# Refining a nanobody against a Vibrio DUF3024 domain protein, one step at a time

## The starting design and how it sits

The target is a DUF3024 domain-containing protein from Vibrio. The binder is a nanobody, a single antibody domain that grips mainly through three loops: CDR1, CDR2 and CDR3. Structures and outcomes alike were computed: every change in binding described here is a prediction, and none was measured.

Target sequence: MPSEIEIQRIKRRAEQLCHWRNENVSAELGKACFDIQAQQFVFYKTAFAVDSIHCQRDIEVAKLHYEPTGKQWHLFIRSNDNDINRDVEWQAHITHPMHVDALSLLSVIERDQDEYIWG

Starting design: QVQLVESVGGLVQPGDSLRLSCAASGPFFSMYSFAWFRQVPGKEREFVSHINRAGFATYADSVEGRFTISRDSAKRTVYLQMNTLAPEDTAAYYCAARLRRIRLPRSENAYTSWGQGTLVTVSS

Modelled complex:
């Protein structure tokens, strides 16, 4: 399991990531947020549903999951992008599915160069 | 609907540089990501570069290090700076835009708006 110190480092970097995105990317693309759930970091954006401007919905877009057997982090992305009203279906990130250092995967989430995450 | 108009290309010598621009008219420039594709006559259209909504770029292997994509929200324009041009870069260059993730950004099928293309010829 990751140490409390490691978890706090990841949390701090995730906070910086979301703050940067909310300052530098149009709010119409949704506000970036994350939650910590059972040694997972789940990233989401707050956006309106496609068929309603009055229905605001948190859309899960990426997940960092710690795998204790391999002692490494896995990066998952949403596979069902076209149906934001359904529960998320996760798939491994196409080009960066795992890394021993979660901060490397946070950089992938932040840059999102191929738009696999934030849409 | 966004409309895209590429700048006039040109005829250049090997080793030269050329900068293409793509003017995007219509609302919501900041909500689009953009790409450049190119096509040699008789061949399929190929991916050149993509820039996401946050300004981070990716490139095809054949142009990485030589080409730079950028976007300017104030001018509502996308650029392709092409350095160290070679005869194999001769092609029609197309600007493309997408609002939503439909397919991977390197696939032409991911893009819903296209410019008419502009010819770049590099002498052999």
């Amino acid at each position: 399991m990751p140490s409390e110190i490691e978890i706090q480092r990841i949390k701090r970097r995730a906070e910086q990531l979301c703050h940067w995105r909310n300052e530098n990317v149009s709010a119409e693309l949704g506000k970036a947020c994350f939650d910590i759930q059972a040694q997972q970091f789940v990233f989401y954006k707050t956006a309106f549903a496609v068929d309603s401007i009055h229905c605001q919905r948190d859309i899960e877009v990426a997940k960092l999951h710690y795998e204790p057997t391999g002692k490494q982090w896995h990066l998952f992305i949403r596979s069902n992008d076209n149906d934001i009203n359904r529960d998320v279906e996760w798939q491994a990130h196409i080009t960066h599915p795992m890394h021993v250092d979660a901060l490397s995967l946070l950089s992938v989430i932040e840059r999102d160069q191929d738009e696999y995450i934030w849409g | 609907q966004v409309q895209l108009v590429e700048s006039v290309g040109g005829l250049v010598q090997p080793g030269d540089s050329l900068r293409l621009s793509c003017a995007a008219s219509g609302p919501f420039f900041s909500m689009y990501s953009f790409a450049w594709f190119r096509q040699v006559p008789g061949k399929e259209r190929e991916f050149v570069s993509h820039i996401n909504r946050a300004g981070f770029a990716t490139y095809a292997d054949s142009v990485e290090g030589r080409f730079t994509i950028s976007r300017d929200s104030a001018k509502r324009t996308v650029y392709l700076q092409m350095n160290t041009l070679a005869p194999e870069d001769t092609a029609a260059y197309y600007c493309a835009a997408r609002l939503r993730r439909i397919r991977l950004p390197r696939s032409e099928n991911a893009y819903t708006s296209w410019g008419q293309g502009t010819l770049v010829t590099v002498s052999s």

Residues are numbered sequentially along each chain shown, so the nanobody numbers do not follow an antibody scheme.

In the starting model, the target's Glu115 was the busiest contact. Binder residues Ser33 (CDR1), His50 and Asn52 (both CDR2) hydrogen-bonded to it or to its neighbours, while Arg53 (CDR2) and Arg98 (CDR3) formed salt bridges with it. The Asn52 side chain also held the backbone of the target's Arg111 and Asp112. Away from this polar centre, binder Met31 rested on the target's Glu28, and binder Ala54 and Phe56 covered its Trp20. In CDR3, Arg101 and Leu104 met the target's Tyr116, while Pro105 and Arg106 met its Asp114.

At each step, a few substitutions were made together in the best design so far, called the baseline. A variant that scored better became the new baseline; otherwise the baseline stayed as it was.

## Met31→Phe + Arg53→Asn

This step paired Met31→Phe in CDR1 with Arg53→Asn in CDR2. The result was a large predicted loss, and the baseline was kept. Met31 had rested on the target's Glu28. Arg53 had lain against the target's Leu29, paired its charge with Glu115 and reached the backbone of Gly119. Neither replacement settled into a reliable modelled position. A likely reason is that asparagine, being neutral, cannot restore the salt bridge, though the pair leaves each share of the loss unknown.

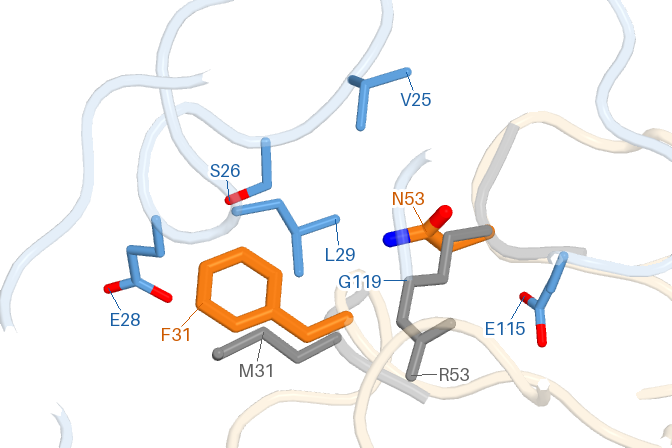
Met31→Phe and Arg53→Asn laid onto the earlier design's pose, with old side chains in gray, new ones in orange and target residues, including Glu28, Leu29 and Glu115, in blue. The close-ups each come from a single predicted structure, whose polar contacts are dashed; the text goes by what most predictions agree on, which may be fewer bonds.

## Phe56→Arg + Leu104→Val

Phe56→Arg in CDR2 was joined by Leu104→Val in CDR3. Computed binding went down sharply, so the baseline stood. Phe56 had covered the target's Trp20 and Arg111, and Leu104 had touched its Tyr116. The model placed neither new side chain with confidence. Putting a positive charge where an aromatic ring had sat beside the target's own arginine probably hurt, but Leu104→Val was not tested separately.

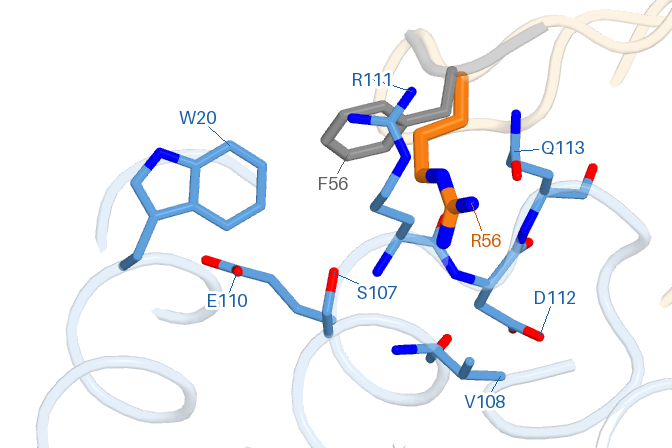
Phe56→Arg laid onto the earlier design's pose, near the target's Trp20, Glu110 and Arg111.

## Phe28→Ser + Met31→Leu

Both substitutions, Phe28→Ser and Met31→Leu, fell in CDR1. The variant was superior by the score, a plain gain, and became the baseline. Phe28 had only grazed the target's Glu28, and Ser28 made no lasting contact in its place. Leu31 kept the contact with Glu28 and added one with the target's Leu29. That extra greasy contact may have helped, although the effect of losing the exposed phenylalanine cannot be separated from it.

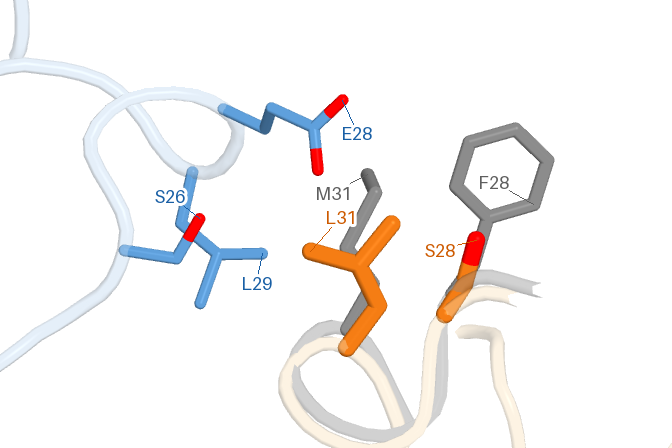
Phe28→Ser and Met31→Leu beside the target's Ser26, Glu28 and Leu29.

## Ala57→Pro + Leu99→Asp + Arg103→Asn

Ala57→Pro in CDR2 was combined with Leu99→Asp and Arg103→Asn in CDR3. There was another plain predicted gain, and all three substitutions were carried forward. Pro57 kept the backbone hydrogen bond to the target's Gln113, and position 99 touched nothing steadily before or after. Arg103 had bonded to the backbone of the target's Arg78, paired with Asp81 and lain on Tyr116; Asn103 did none of this. Arg106 also lost its salt bridge with Asp114. The contacts therefore do not explain the improvement.

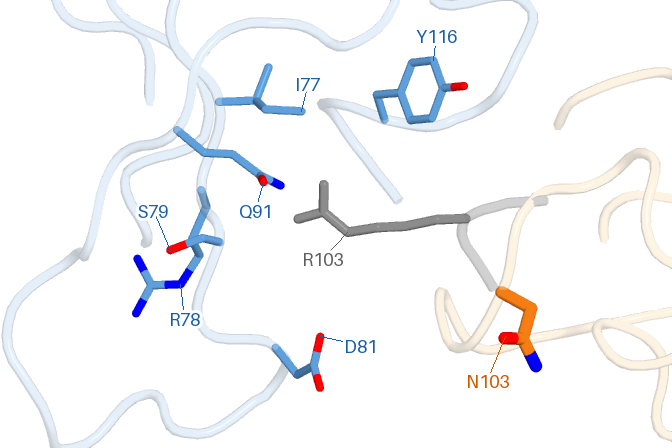
Arg103→Asn near the target's Arg78, Asp81 and Tyr116.

## Asn52→Tyr + Pro105→His

Here Asn52→Tyr in CDR2 accompanied Pro105→His in CDR3. A large predicted loss followed, leaving the baseline unchanged. The Asn52 side chain had hydrogen-bonded to the backbone of the target's Arg111 and Asp112 while resting against Glu115; Pro105 had rested against Asp114. Neither new residue found a dependable place in the model. Tyrosine is much bulkier than asparagine and may not fit the same space, but the histidine could also have contributed.

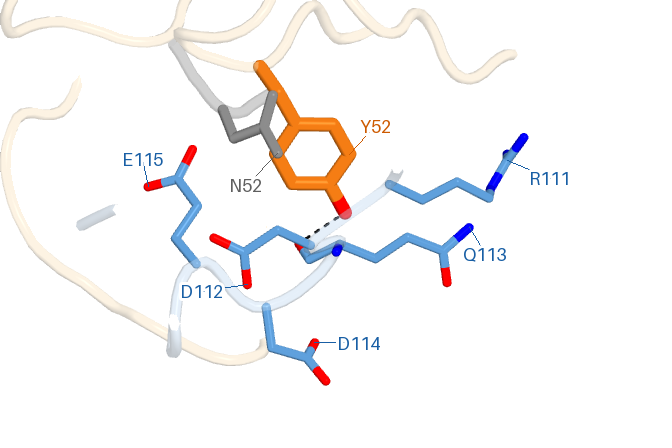
Asn52→Tyr near the target's Arg111, Asp112 and Glu115.

## Asn52→Thr + Phe56→Leu + Arg98→His

Asn52→Thr and Phe56→Leu changed CDR2, and Arg98→His changed CDR3. Far inferior by the score, this trio was not kept. Thr52 still lay on the target's Glu115 but lost both bonds to the backbone of Arg111 and Asp112. Leu56 left Trp20 uncovered, touching the target's Arg111 and Gln113 instead. His98 gave up the salt bridge with Glu115 for a marginal contact. Arg53 gained a backbone hydrogen bond to Glu115, while Leu104 lost Tyr116. The lost polar contacts are a plausible cause, with no way to rank the three substitutions.

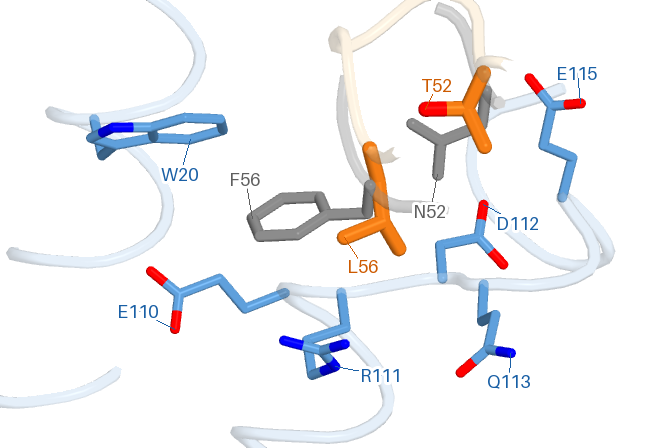
Asn52→Thr and Phe56→Leu near the target's Trp20, Arg111, Asp112 and Glu115.

## Asn52→Lys + Phe56→Leu

Two CDR2 substitutions were made together, Asn52→Lys and Phe56→Leu. Computed binding again fell a long way, and the baseline remained. Asn52 had been bonded to the backbone of the target's Arg111 and Asp112, and Phe56 had covered Trp20 and Arg111. The model was unsure where either new side chain belonged. Lysine is longer than asparagine and carries a charge, so it probably cannot take over the same compact role, even with acidic target residues nearby.

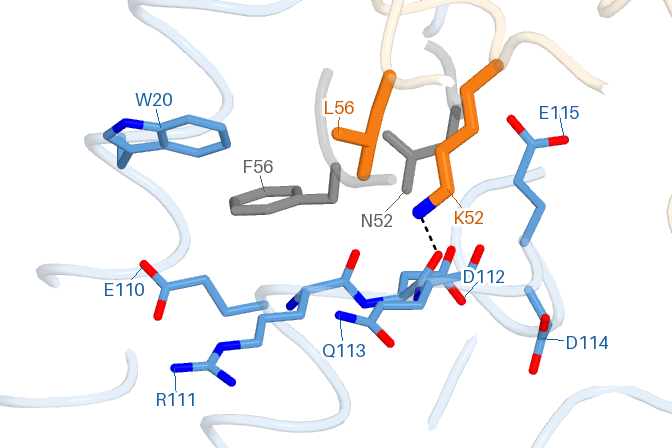
Asn52→Lys and Phe56→Leu near the target's Trp20, Arg111, Asp112 and Glu115.

## Phe56→Gly + Pro105→Ala

Phe56→Gly in CDR2 was made alongside Pro105→Ala in CDR3. The prediction was a large loss, and neither substitution was adopted. Phe56 had covered the target's Trp20 and Arg111, and Pro105 had touched its Asp114; the replacements had no trustworthy position. Glycine has no side chain with which to cover a tryptophan, which is a likely part of the loss, though Pro105→Ala may have added to it.

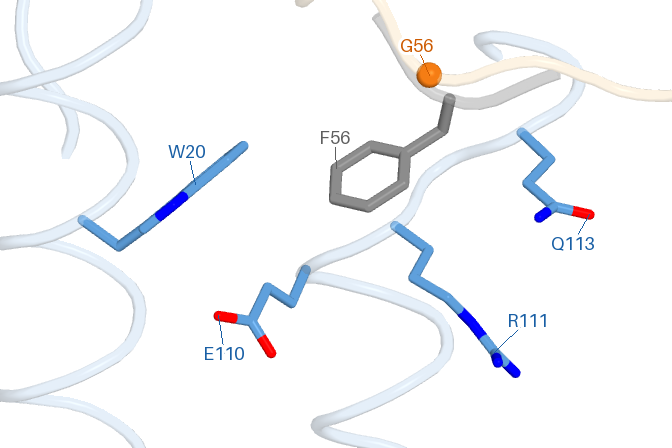
Phe56→Gly near the target's Trp20, Glu110 and Arg111.

## Phe56→Tyr + Thr58→Asp

Phe56→Tyr and Thr58→Asp both lay in CDR2. This pair brought a plain predicted loss, and the baseline held. Tyr56 kept the contacts with the target's Trp20 and Arg111, and gained one with Glu110 and a backbone hydrogen bond to Gln113. Asp58, by contrast, only brushed Gln113, where Thr58 had rested firmly. Elsewhere, Arg53 gained a backbone bond to Glu115 and His50 lost its contact there. One possible reason for the loss is the new negative charge on a side of the target already rich in acids.

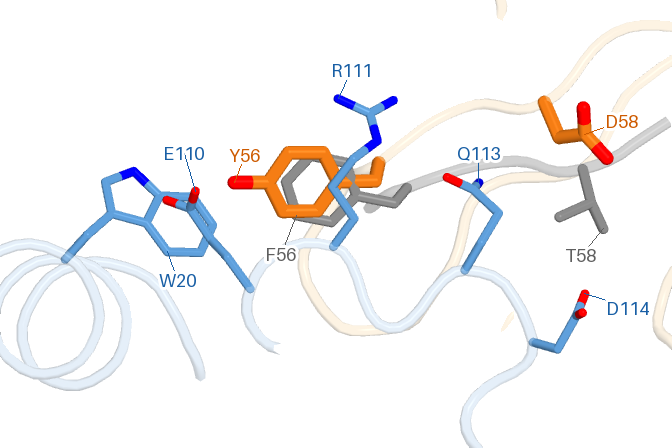
Phe56→Tyr and Thr58→Asp near the target's Trp20, Glu110, Arg111 and Gln113.

## Ala54→Gly + Thr112→Asp

Ala54→Gly in CDR2 was paired with Thr112→Asp in CDR3. Inferior by the score, the variant was set aside. Ala54 had sat against the target's Trp20; Gly54 came only marginally close to Trp20 and Val25. Position 112 had no steady target contact in either version. Losing the small methyl group that met the tryptophan is the simplest explanation, but an indirect effect of Asp112 cannot be excluded.

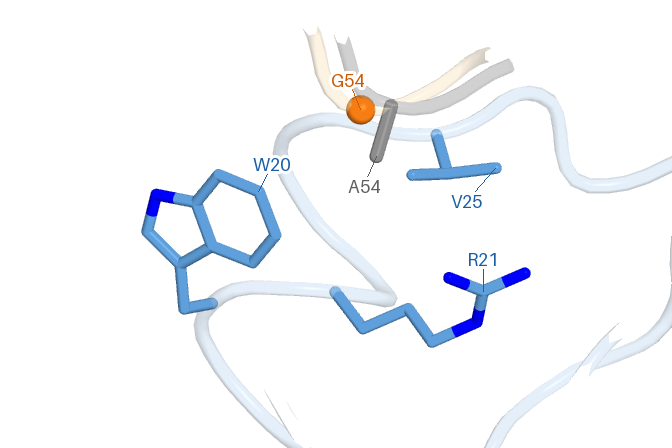
Ala54→Gly near the target's Trp20 and Val25.

## Thr58→Ser + Pro105→Met + Arg106→Thr

Thr58→Ser in CDR2 came with Pro105→Met and Arg106→Thr in CDR3. Predicted binding was essentially level, and the baseline was retained. Ser58 exchanged Thr58's contact with the target's Gln113 for a hydrogen bond to it. Met105 made only light contact with Gln113 and Asp114, and Thr106 lost Arg106's faint touch on Asp114. Arg53 gained a backbone bond to Glu115, whereas His50 lost contact with Glu115 and Leu104 with Tyr116. These gains and losses may simply have offset one another.

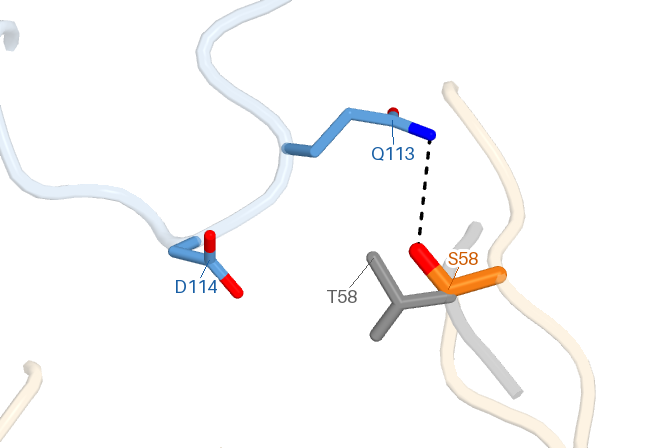
Thr58→Ser near the target's Gln113 and Asp114.

## Leu104→Pro + Pro105→Tyr

Two neighbours in CDR3 changed, Leu104→Pro and Pro105→Tyr. Computed binding went up plainly, and the pair entered the baseline. Pro104 lost Leu104's contact with the target's Tyr116, but Tyr105 spread over both Gln113 and Asp114, where Pro105 had met only Asp114. In CDR2, Arg53 added a contact and a backbone hydrogen bond to Glu115, and Phe56 gained a backbone bond to Gln113; His50 and Pro57 each lost a contact. The larger surface of tyrosine may account for part of the gain.

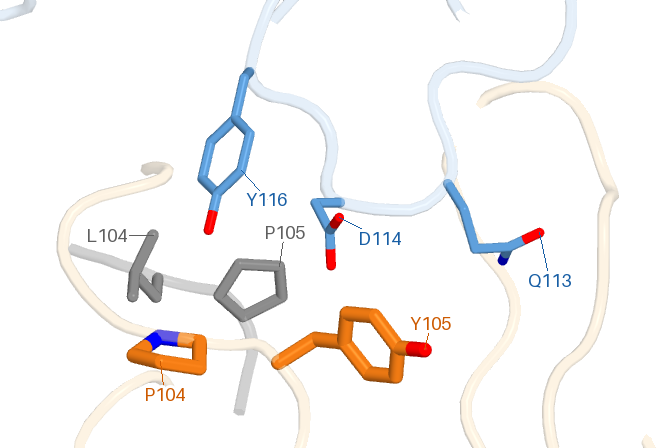
Leu104→Pro and Pro105→Tyr near the target's Gln113, Asp114 and Tyr116.

## Asn52→Ala + Thr58→Leu

Asn52→Ala and Thr58→Leu were both CDR2 substitutions. The outcome was a large predicted loss, so the baseline was not replaced. Ala52 still rested on the target's Glu115 but could no longer bond to the backbone of Arg111 and Asp112. Leu58 made fuller contact with Gln113 than Thr58 had, yet Phe56 lost its backbone bond to that same residue. Alanine's lack of a polar side-chain group fits the result, although Leu58 may share the blame.

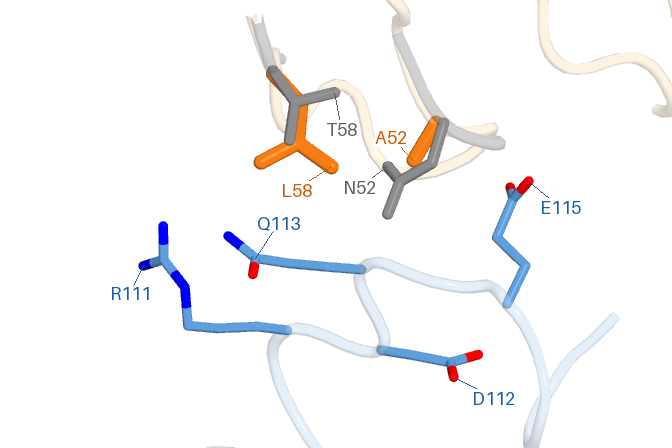
Asn52→Ala and Thr58→Leu near the target's Arg111, Asp112, Gln113 and Glu115.

## Leu31→Val + Ser33→Tyr

In CDR1, Leu31→Val was combined with Ser33→Tyr. Predicted binding dropped heavily, and both were left out. Val31 kept the target's Glu28 but lost Leu29. Tyr33 lay against Glu115 instead of hydrogen-bonding to it as Ser33 had. Arg53 lost its salt bridge, its backbone bond and its contact with Glu115, outweighing new contacts made by Phe56, Pro57 and Arg101. The bulk of Tyr33 perhaps displaced Arg53, though the step does not isolate it.

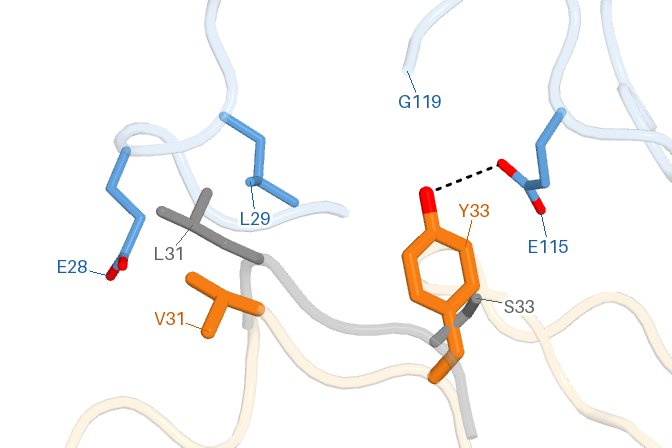
Leu31→Val and Ser33→Tyr near the target's Glu28, Leu29 and Glu115.

## Pro57→Tyr + Arg101→Lys

Pro57→Tyr in CDR2 was tried with Arg101→Lys in CDR3. The score hardly moved, and the baseline stayed. Tyr57, like Pro57, made only slight contact with the target. Lys101 still bonded to the backbone of Tyr116 and lay on Glu115 and Tyr116; it lost Arg101's bonds to Arg78 and Asn80 but formed a salt bridge with Asp81. Keeping the positive charge probably let lysine stand in for arginine.

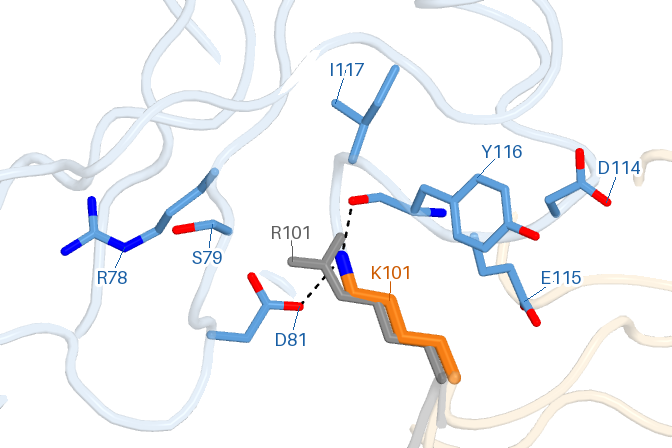
Arg101→Lys near the target's Arg78, Asp81, Glu115 and Tyr116.

## Thr58→Ser + Arg98→Tyr

Thr58→Ser in CDR2 was matched with Arg98→Tyr in CDR3. This was a plain predicted gain, and the pair was carried forward. Position 58 only skimmed the target's Gln113 in both versions. Arg98 had formed a salt bridge with Glu115 and bonded to the backbone of Asp114; Tyr98 instead hydrogen-bonded to Glu115 and lay against it. Arg101 shifted its bonds from the backbone of Arg78 and Tyr116 to that of Asp114. Tyrosine's mix of ring and polar group may suit Glu115 here, with Ser58's share unresolved.

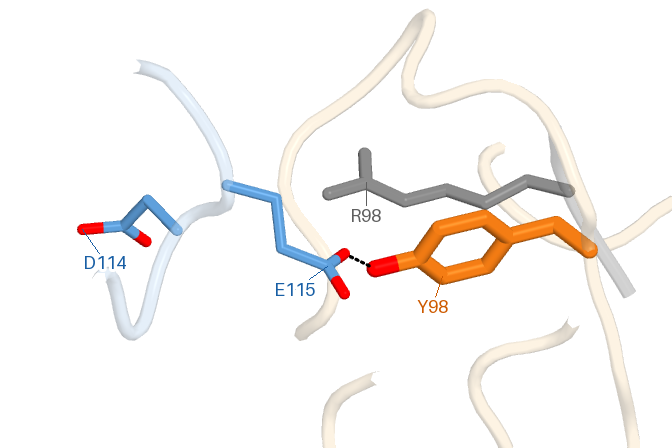
Arg98→Tyr near the target's Asp114 and Glu115.

## Leu31→Ile + Pro57→Met

Leu31→Ile in CDR1 was introduced with Pro57→Met in CDR2. The variant scored worse, a plain loss, and the baseline remained. Ile31 touched the same target residues as Leu31, Glu28 and Leu29, and Met57 made only slight contact with Gln113. The one clear change was that Arg101 lost its bond to the backbone of Asp114. The local contacts at the two substituted positions do not explain the drop.

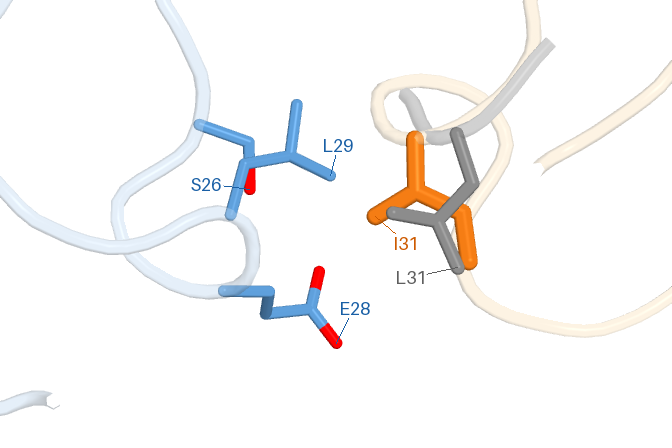
Leu31→Ile near the target's Ser26, Glu28 and Leu29.

## Arg53→Leu + Ser58→Leu

Two leucines entered CDR2 through Arg53→Leu and Ser58→Leu. The computed result was a large loss, and neither was accepted. Leu53 kept the contact with the target's Leu29 but lost both the salt bridge and the backbone bond to Glu115. Leu58 packed more fully against Gln113, while Tyr105 lost its contact there and gained a bond to Asp114. The missing positive charge opposite Glu115 is the likeliest factor, though Leu58 was also present.

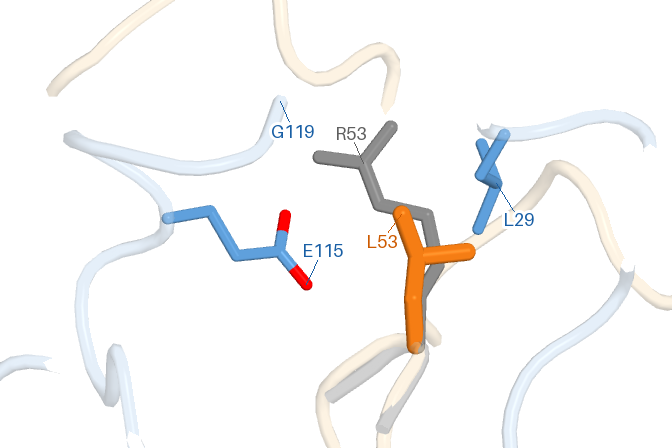
Arg53→Leu near the target's Leu29, Glu115 and Gly119.

## The best design

The best design was the baseline after Thr58→Ser + Arg98→Tyr. It combined Phe28→Ser, Met31→Leu, Ala57→Pro, Thr58→Ser, Arg98→Tyr, Leu99→Asp, Arg103→Asn, Leu104→Pro and Pro105→Tyr. Its predicted gain over the starting design was large, and its interface was modelled with confidence. Ser28, without a steady contact when first introduced, hydrogen-bonded to the target's Glu28 in this model.

Final design: QVQLVESVGGLVQPGDSLRLSCAASGPSFSLYSFAWFRQVPGKEREFVSHINRAGFPSYADSVEGRFTISRDSAKRTVYLQMNTLAPEDTAAYYCAAYDRRINPYRSENAYTSWGQGTLVTVSS

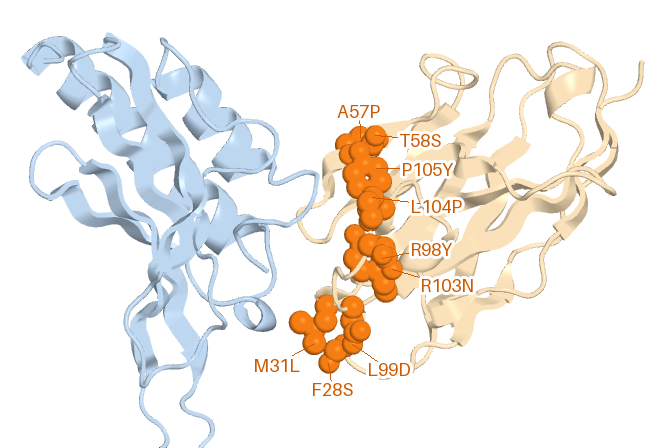
The whole final complex, with the target in pale blue, the binder in pale orange and the side chains that differ from the start as orange spheres.

## What this target wants from a binder

The predictions favored a polar centre around the target's Glu115, flanked by snug nonpolar contacts. At binder position 53, they favored arginine, whose charge answers Glu115; asparagine and leucine both appeared in steps with large losses. At 52, asparagine was best: tyrosine, threonine, lysine and alanine all accompanied large losses, and the two that were placed confidently lost the bonds to the target's backbone. Each came with another substitution, but the pattern is consistent.

Position 56 called for an aromatic side chain over the target's Trp20. Arginine, leucine and glycine came with large losses, and tyrosine with a smaller one, alongside Thr58→Asp. Position 54 favored alanine over glycine, and position 31 favored leucine over the methionine, phenylalanine, valine and isoleucine tried. Position 33 favored a small serine bonded to Glu115 over tyrosine. All of these comparisons involved paired substitutions.

In CDR3, tyrosine at 98 and 105 entered with predicted gains, while position 101 appeared to tolerate either arginine or lysine. Position 58 seemed best kept small and polar: serine was acceptable, whereas aspartate and leucine came with losses. Extra contact alone was no guide, since Leu58 touched Gln113 more fully in two variants that scored far worse, and the loss of Arg103's contacts accompanied a gain. The predictions favor protecting Asn52, Arg53 and Phe56 first, and avoiding bulk at 33, added negative charge at 58, and any exchange that gives up the bonds around Glu115 merely to gain surface.